Reshaping a nanobody against a Phycisphaerae amino acid-binding protein

A glutamate on a surface loop marks the site on our target, an amino acid-binding protein from Phycisphaerae. The starting nanobody meets it with CDR2, while CDR3 reaches across neighbouring strands. All structures here are computed, and every outcome is a prediction drawn from a modelled interface, with nothing measured.

Target sequence: MKVDVSRVDVWVASIEDRPGGMAEKLDVLAQADVDLEFIIARRSSSSPGTAVVFVTPIKGARQARAARKVGFEKTKSLRAIRVATGNKPGYGAELTKKLGGAGINLRGFSGASISNRAVFYVGFDSNEDAGKAIRLLK

Starting nanobody: EVQLVESGGGLVQPGGSLRLSCTASGMTEGIYIYGWYRQAPGNQRELAATIQYSGYTKYADSVKGRFTISRDKNTVYLQMNSLKPEDTAVYYCHLMELEFLRDAEVYWGQGTQVTVSS

Predicted starting complex, target first:
């Protein structure tokens, strides 16, 4: 089974924490033919009334312009990786055990599967840890 | 540590102008949203304006067209024109640090008083 591991450029925006707050931004991306693989939005506990949304991927100048028009900015992908794998029950446990065994702590962990495919987005405390993770998992 | 230093508040007549400034220091590499919030007596603190490194701006409806936010490196400015008594408030510099899969970190200045009275 192949495991595809890469750094990932994630785009971020702040949004109003209210009904419809995210929809306008996502509609602009859709009109620019953005085909998102990953979306996560969370309320900010530090700034009530505000939420933060992360999206990926944004490909090419046209999509990037559309994203910027509605307040998305590209992260530097220094601290995040994408892990894609096939049908393998328990891979999330195997993945996190490998990282923990190498002394790599996680800032955040997100995963989902559909049918026989799984995708994980993993955030780290540092660029160094993300680099170690890539080398370990490839 | 992140520090925010505001200046430029004061007393002004209705219809007048003021320019607030805020210099941020101690920041690490990251994505930051700069902003100004304000708090009138008896009210909750509310957003006035924000600006991102990319130049994307957002304004509260109550100040749109009268206030302009801008940024030069780590200094953010709020140009306040056509001031009204309703704009009387303590204005706070605000910095929001965004990081993937992490709760945002928020920093506040000490505040600068703006008073608009005839």
């Amino acid at each position: 089974m192949k495991v595809d591991v890469s750094r990932v450029d994630v785009w971020v925006a702040s949004i109003e924490d209210r009904p419809g707050g995210m929809a306008e931004k996502l509609d602009v991306l859709a009109q620019a033919d953005v085909d998102l693989e990953f979306i996560i939005a969370r309320r900010s506990s530090s700034s009530p009334g505000t939420a933060v949304v992360f999206v990926t991927p944004i490909k090419g100048a046209r999509q990037a312009r559309a994203a910027r028009k509605v307040g998305f900015e590209k992260t530097k992908s220094l601290r995040a990786i994408r892990v894609a794998t096939g049908n393998k029950p328990g891979y999330g446990a195997e993945l996190t055990k490998k990282l923990g065994g190498a002394g790599i702590n996680l800032r955040g962990f997100s995963g989902a599967s559909i049918s026989n495919r799984a995708v994980f987005y993993v955030g780290f405390d540092s660029n160094e840890d993300a680099g170690k993770a890539i080398r370990l998992l490839k | 540590e992140v520090q925010l230093v505001e200046s430029g508040g004061g007393l002004v007549q209705p219809g007048g102008s003021l320019r607030l400034s805020c210099t941020a220091s101690g920041m690490t590499e990251g994505i930051y949203i700069y902003g100004w919030y304000r708090q009138a007596p008896g009210n909750q603190r509310e957003l006035a304006a924000t600006i991102q490194y990319s130049g994307y701006t957002k304004y509260a409806d109550s100040v749109k067209g009268r206030f302009t936010i801008s940024r030069d490196k780590n200094t953010v400015y709020l140009q306040m024109n056509s001031l009204k008594p309703e704009d009387t408030a303590v204005y706070y510099c605000h910095l929001m640090e965004l990081e993937f899969l992490r709760d945002a970190e928020v920093y506040w200045g000490q505040g600068t008083q703006v008073t608009v009275s005839s």

Numbering runs sequentially along each chain, without an antibody scheme. Every replacement is in the nanobody, and each variant is compared with the parent, the best design so far.

1. What does S54→H do in CDR2? Predicted affinity stays about level. The serine lies against the loop glutamate, target E73, and hydrogen-bonds to it through both side chain and backbone. The histidine variant cannot be placed reliably, so contacts do not explain the tie. The parent stays.

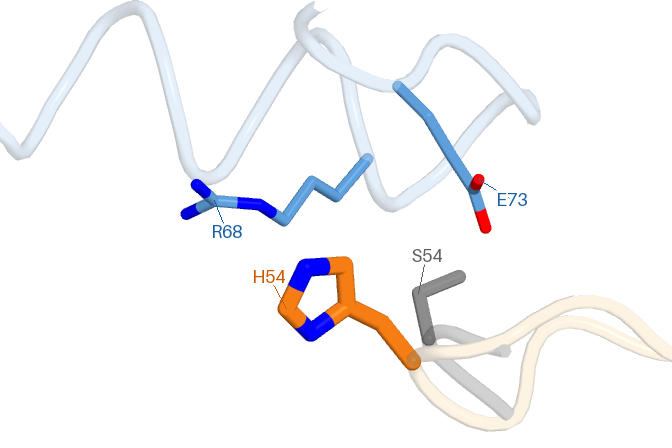
S54→H near target R68 and E73, with the old side chain gray, the new one orange and target residues blue. Each close-up shows one of several predicted models, with close polar atoms joined by dashes; the discussion ignores those that don't recur across predictions.

2. How does Y56→S, also in CDR2, fare? The modelled interface deteriorates. The tyrosine covers target K69, V70 and G71, where a helix gives way to a loop. The variant's pose is uncertain, but serine is presumably too small to cover that surface. Tyrosine remains.

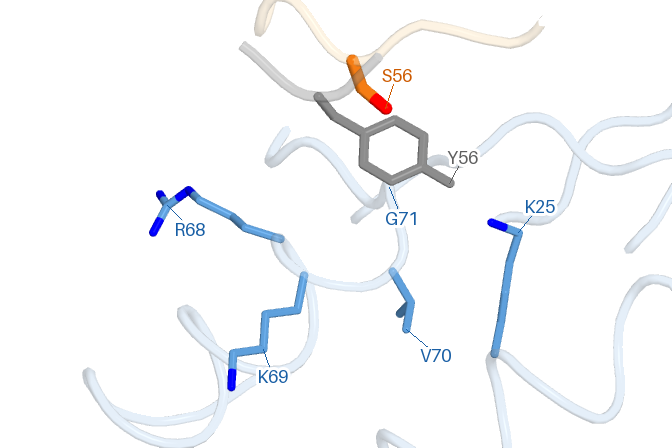
Y56→S with target K25, R68, K69, V70 and G71.

3. What follows from Y53→F, which removes a CDR2 hydroxyl? The prediction hardly moves. Y53 bonds to target E73 through its backbone, whereas phenylalanine only grazes that residue. Framework Y37 gains contact with target S47 and P48 as other contacts fade, perhaps an even trade. The parent is unchanged.

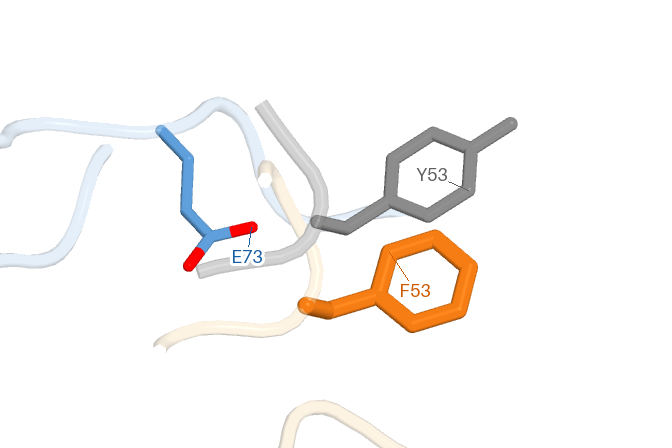
Y53→F beside target E73.

4. And adding a hydroxyl in CDR3, with F100→Y? The variant comes out about even in the prediction. Both rings sit against the hydrophobic target residues V10, F38 and F54. Tyrosine exchanges target A80 and Y121 for L78, and its hydroxyl finds no partner, so it seems to add little. It is not kept.

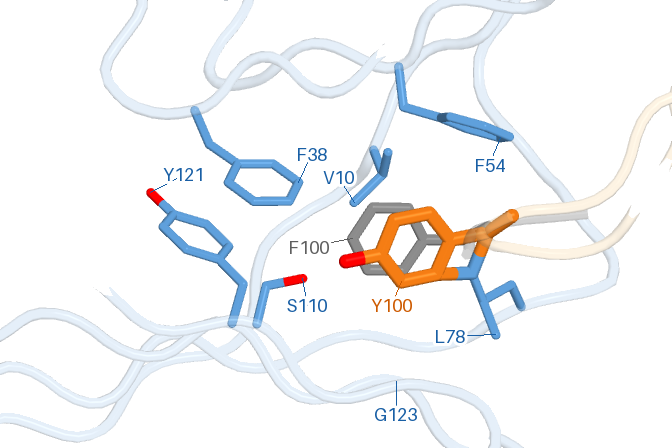
F100→Y among target V10, F38, F54, L78 and Y121.

5. What about L101→Y, R102→Y and D103→K together in CDR3? Predicted affinity is essentially unchanged. Leucine touches target I40 and G108, while Y101 spreads further and hydrogen-bonds to target S110 and Y121. Y102 swaps a like-charge encounter with target R107 for a hydrogen bond, but K103 loses the aspartate's bonds to target S45. Gains and losses may cancel, and none of these replacements is kept.

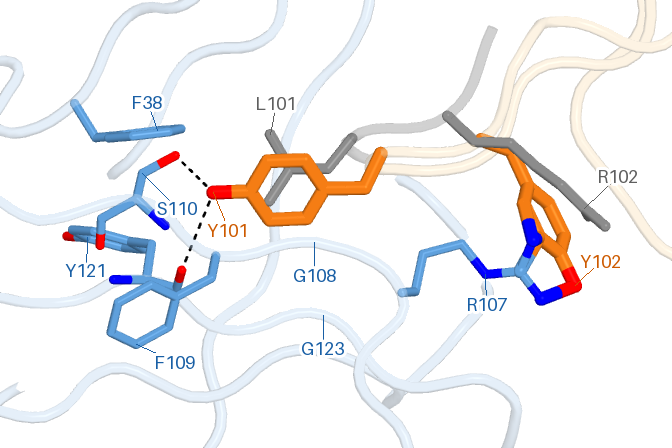
L101→Y and R102→Y near target R107, G108, S110 and Y121.

6. How does CDR1 respond to I31→T? The modelled interface improves. Isoleucine rests against target V12, E73 and T75. Threonine keeps the E73 contact and hydrogen-bonds to the backbone of target K76. A smaller, polar side chain plausibly suits this polar loop, even though binder Q52 and D103 each lose a hydrogen bond. This variant becomes the parent.

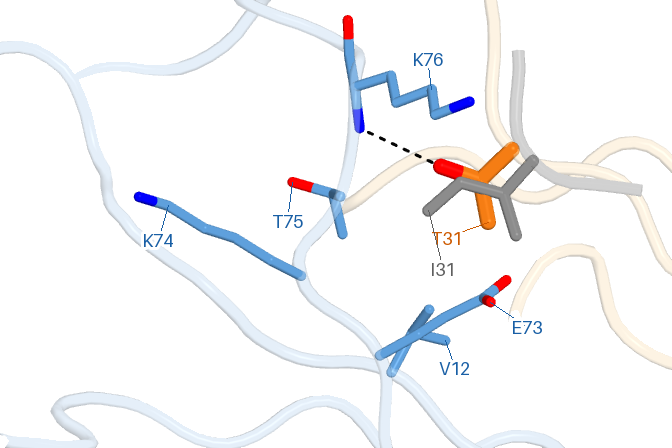
I31→T with target V12, E73, T75 and K76.

7. What comes of shortening a CDR2 amide with Q52→N? Predicted affinity rises. Asparagine preserves glutamine's hydrogen bond to the target G71 backbone and also settles against target E73, while binder Y53 regains its backbone bond to that glutamate. The shorter amide probably lets the two loops fit more closely. N52 is carried forward.

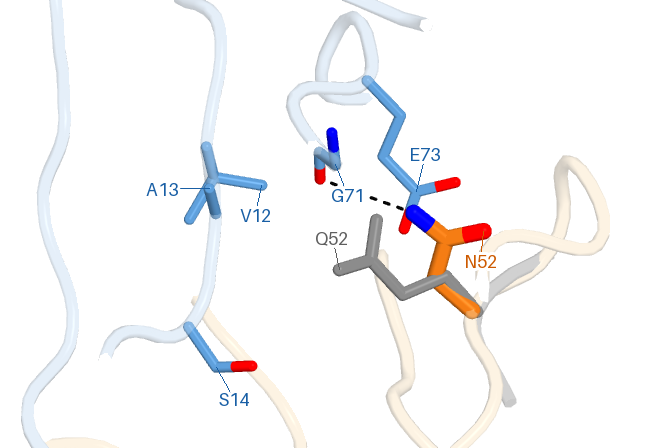
Q52→N near target S14, G71 and E73.

8. How does F100→Y fare in this parent? It comes out behind in the prediction. The ring leaves target V8, V10, A80 and Y121 for I40, L78 and G108, and hydrogen-bonds to target S110. Binder Y37 loses its hold on target S47 and P48, despite new salt bridges elsewhere. A replacement that was neutral earlier now costs something, which suggests that its surroundings matter. Phenylalanine stays.

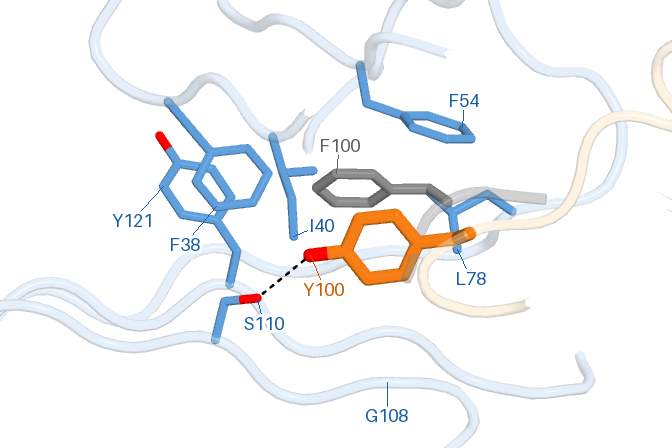
F100→Y among target F38, I40, F54, L78, G108 and S110.

9. What happens with Y56→M in CDR2? Predicted affinity falls sharply. In this parent, the tyrosine covers target K69, V70 and G71 and also hydrogen-bonds to target K25. No dependable pose emerges for methionine. Taken with the serine variant, this suggests that the site favors a broad ring with a polar tip, which neither substitute offers. The parent stands.

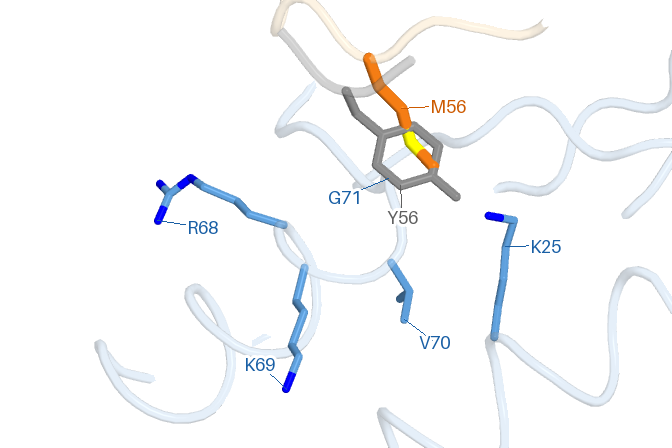
Y56→M with target K25, K69, V70 and G71.

10. What is the effect of L101→H in CDR3? It is predicted to diminish binding. Leucine nestles against target F38, G108 and Y121 through G123. Histidine keeps G108 but shifts toward target F109 and S110, hydrogen-bonding to the latter. That bond apparently fails to repay the lost hydrophobic contact, and binder Y37 and E99 lose contacts too. Leucine is retained.

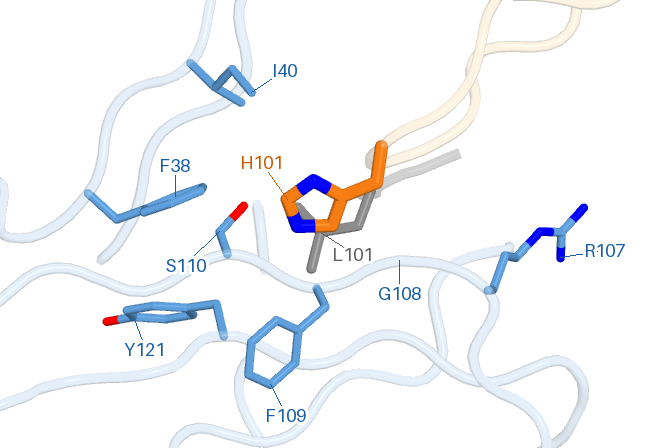
L101→H near target F38, G108, F109, S110 and Y121.

11. Where do G30→S and T31→L in CDR1, with H94→A in CDR3, lead? The modelled interface deteriorates severely. In the parent, G30 skims target K76, T31 bonds to that residue's backbone, and H94 bonds to target S47. Leucine and alanine cannot make those side-chain bonds, but the pose is unreliable and the blame cannot be divided. All three replacements are dropped.

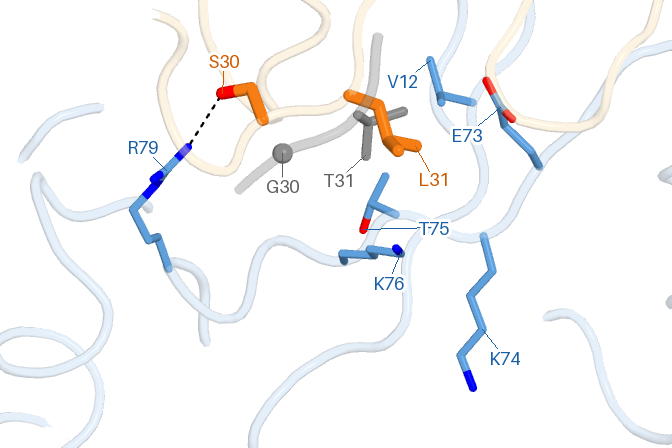
G30→S and T31→L near target V12, E73, T75 and K76.

12. What of S54→A in CDR2, combined with F100→L and L101→F in CDR3? Predicted affinity holds roughly steady. A54 lacks serine's backbone bond to target E73. L100 retains target F38 and F54, gives up other hydrophobic contacts, and bonds through its backbone to target R42. F101 covers much the same surface as leucine. These CDR3 positions seem to tolerate exchanged hydrophobic shapes, at least together. The parent remains.

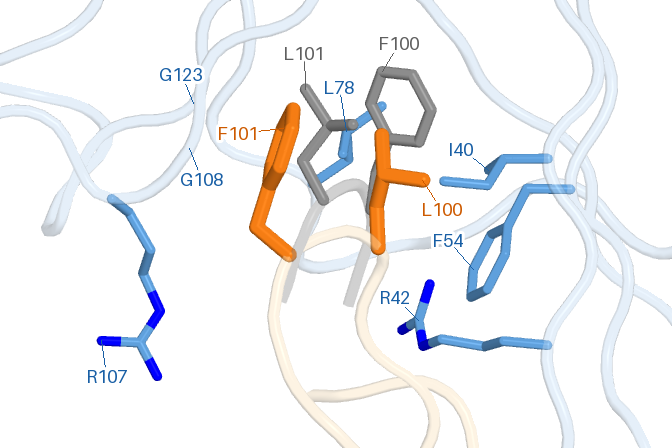
F100→L and L101→F with target R42, F54, R107, G108 and G123.

13. What does N52→S bring to CDR2? Predicted affinity decreases. Serine loses asparagine's bond to the target G71 backbone and only brushes target E73, while binder Y56 slips off target K69. Since glutamine also trails asparagine, the position appears to favor an intermediate reach. Asparagine stays.

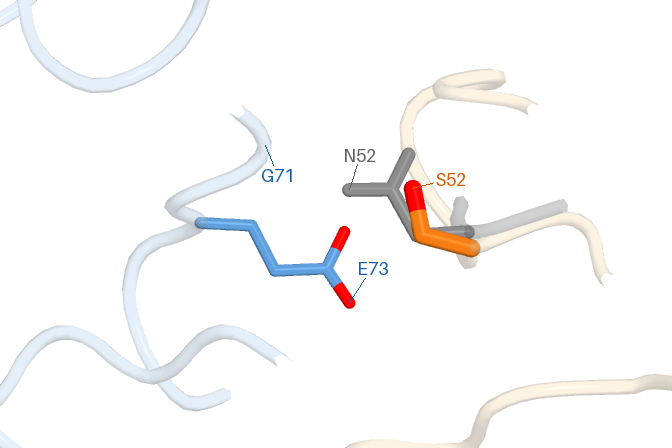
N52→S beside target G71 and E73.

14. How does K58→I play out at the end of CDR2? It is predicted to boost binding. Lysine forms a salt bridge with target E16 in the starting design, but in this parent it merely skirts target S14, I15 and E16. Isoleucine sits against E16, and binder I33 gains contact with S14. A compact branched side chain may fit this strand better than a flexible, loosely engaged charge. I58 joins the parent.

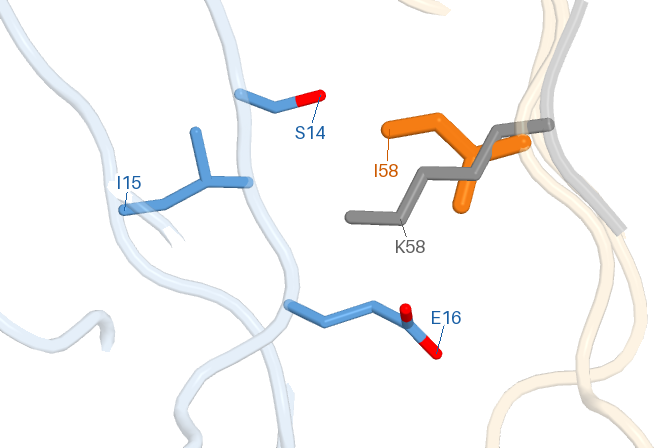
K58→I alongside target S14, I15 and E16.

15. What results from T31→P in CDR1 with N52→Q and Y56→A in CDR2? The variant comes out behind in the prediction. Proline touches target V12 and T75 but loses threonine's bond to K76. Glutamine hydrogen-bonds to target S14 instead of G71. Alanine gives up tyrosine's bond to target K25 and most of its coverage of the helix end. The result fits earlier variants at these positions, though no single cause is isolated. The parent is kept.

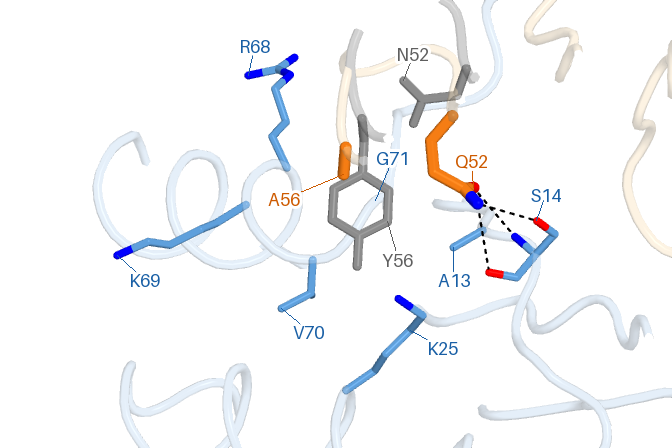
N52→Q and Y56→A with target S14, K25, K69, V70 and G71.

16. What does a charge reversal in CDR3, E97→R, do? The modelled interface is much the same. Glutamate has no lasting contact with the target, and arginine only brings its positive charge near target R79. Any repulsion seems too weak to matter at this peripheral position. Glutamate stays.

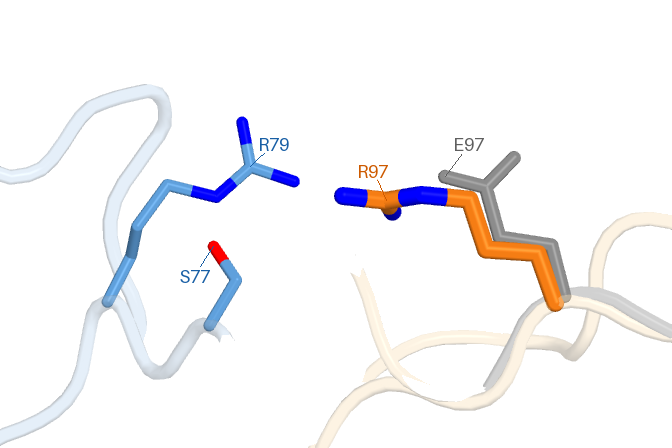
E97→R near target S77 and R79.

17. What about I33→V in CDR1 with F100→N and V106→A in CDR3? Predicted affinity increases. V33 loosens the contact with target S14, and A106 touches target S46 as valine does. N100 abandons phenylalanine's hydrophobic patch, including target V10, F38 and F54, and just grazes R107. Binder T31 loses its bond to target K76 but gains contact with V12, and binder L98 reaches target A13. The loops may settle better with less bulk, but the contacts do not clearly explain the gain, and no replacement can be credited alone. All three are kept.

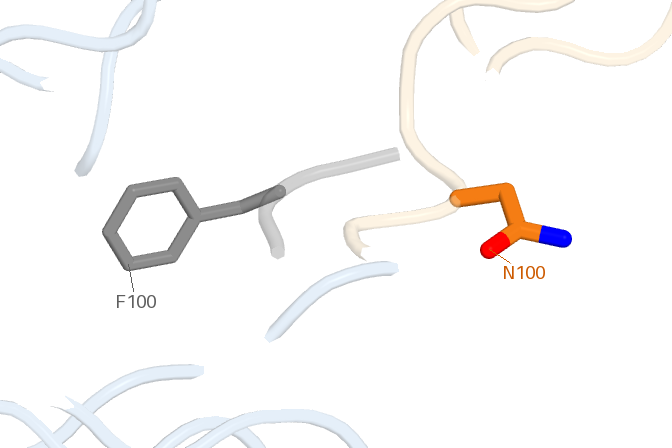
F100→N, with the old binder laid onto the new pose and no target residue close enough to be drawn.

This last variant is the best overall. It carries I31→T, I33→V, Q52→N, K58→I, F100→N and V106→A, has a confidently modelled interface, and comes out far ahead of the start in the prediction.

Final nanobody: EVQLVESGGGLVQPGGSLRLSCTASGMTEGTYVYGWYRQAPGNQRELAATINYSGYTIYADSVKGRFTISRDKNTVYLQMNSLKPEDTAVYYCHLMELENLRDAEAYWGQGTQVTVSS

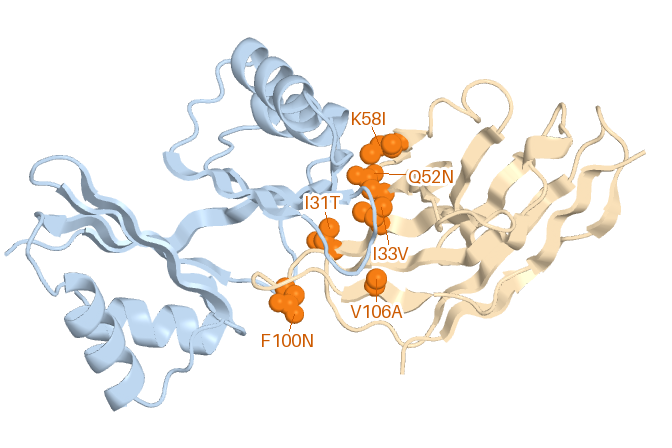
The final complex, with the target pale blue, the nanobody pale orange and side chains that differ from the start as orange spheres.

What does this target want from a binder? The predictions favor a close fit to its loop around G71 and E73, with asparagine at binder position 52 and backbone hydrogen bonds from positions 53 and 54. They favor tyrosine at 56, covering the helix end and reaching target K25, a small polar threonine at 31, and isoleucine at 58 against target E16.

In CDR3, the final model lays hydrophobic L98 across target V12, A13, S14 and V52, and L101 against target F54, L78 and G108. Binder E99 forms a salt bridge with target R107 and hydrogen-bonds along the K76 to L78 loop. Binder Y37, H94, D103 and A104 hydrogen-bond to the target loop from S45 to P48. Of these, only position 101 is varied alone, so the others are features of the model rather than demonstrated needs. A large hydrophobic residue at 100 appears dispensable, at least alongside V33 and A106.

Above all, the predictions argue against replacing the tyrosine at 56. They also disfavor serine or glutamine at 52, histidine at 101, and combining G30→S, T31→L and H94→A. A new hydrogen bond does not assure a predicted gain when it comes at the expense of existing packing.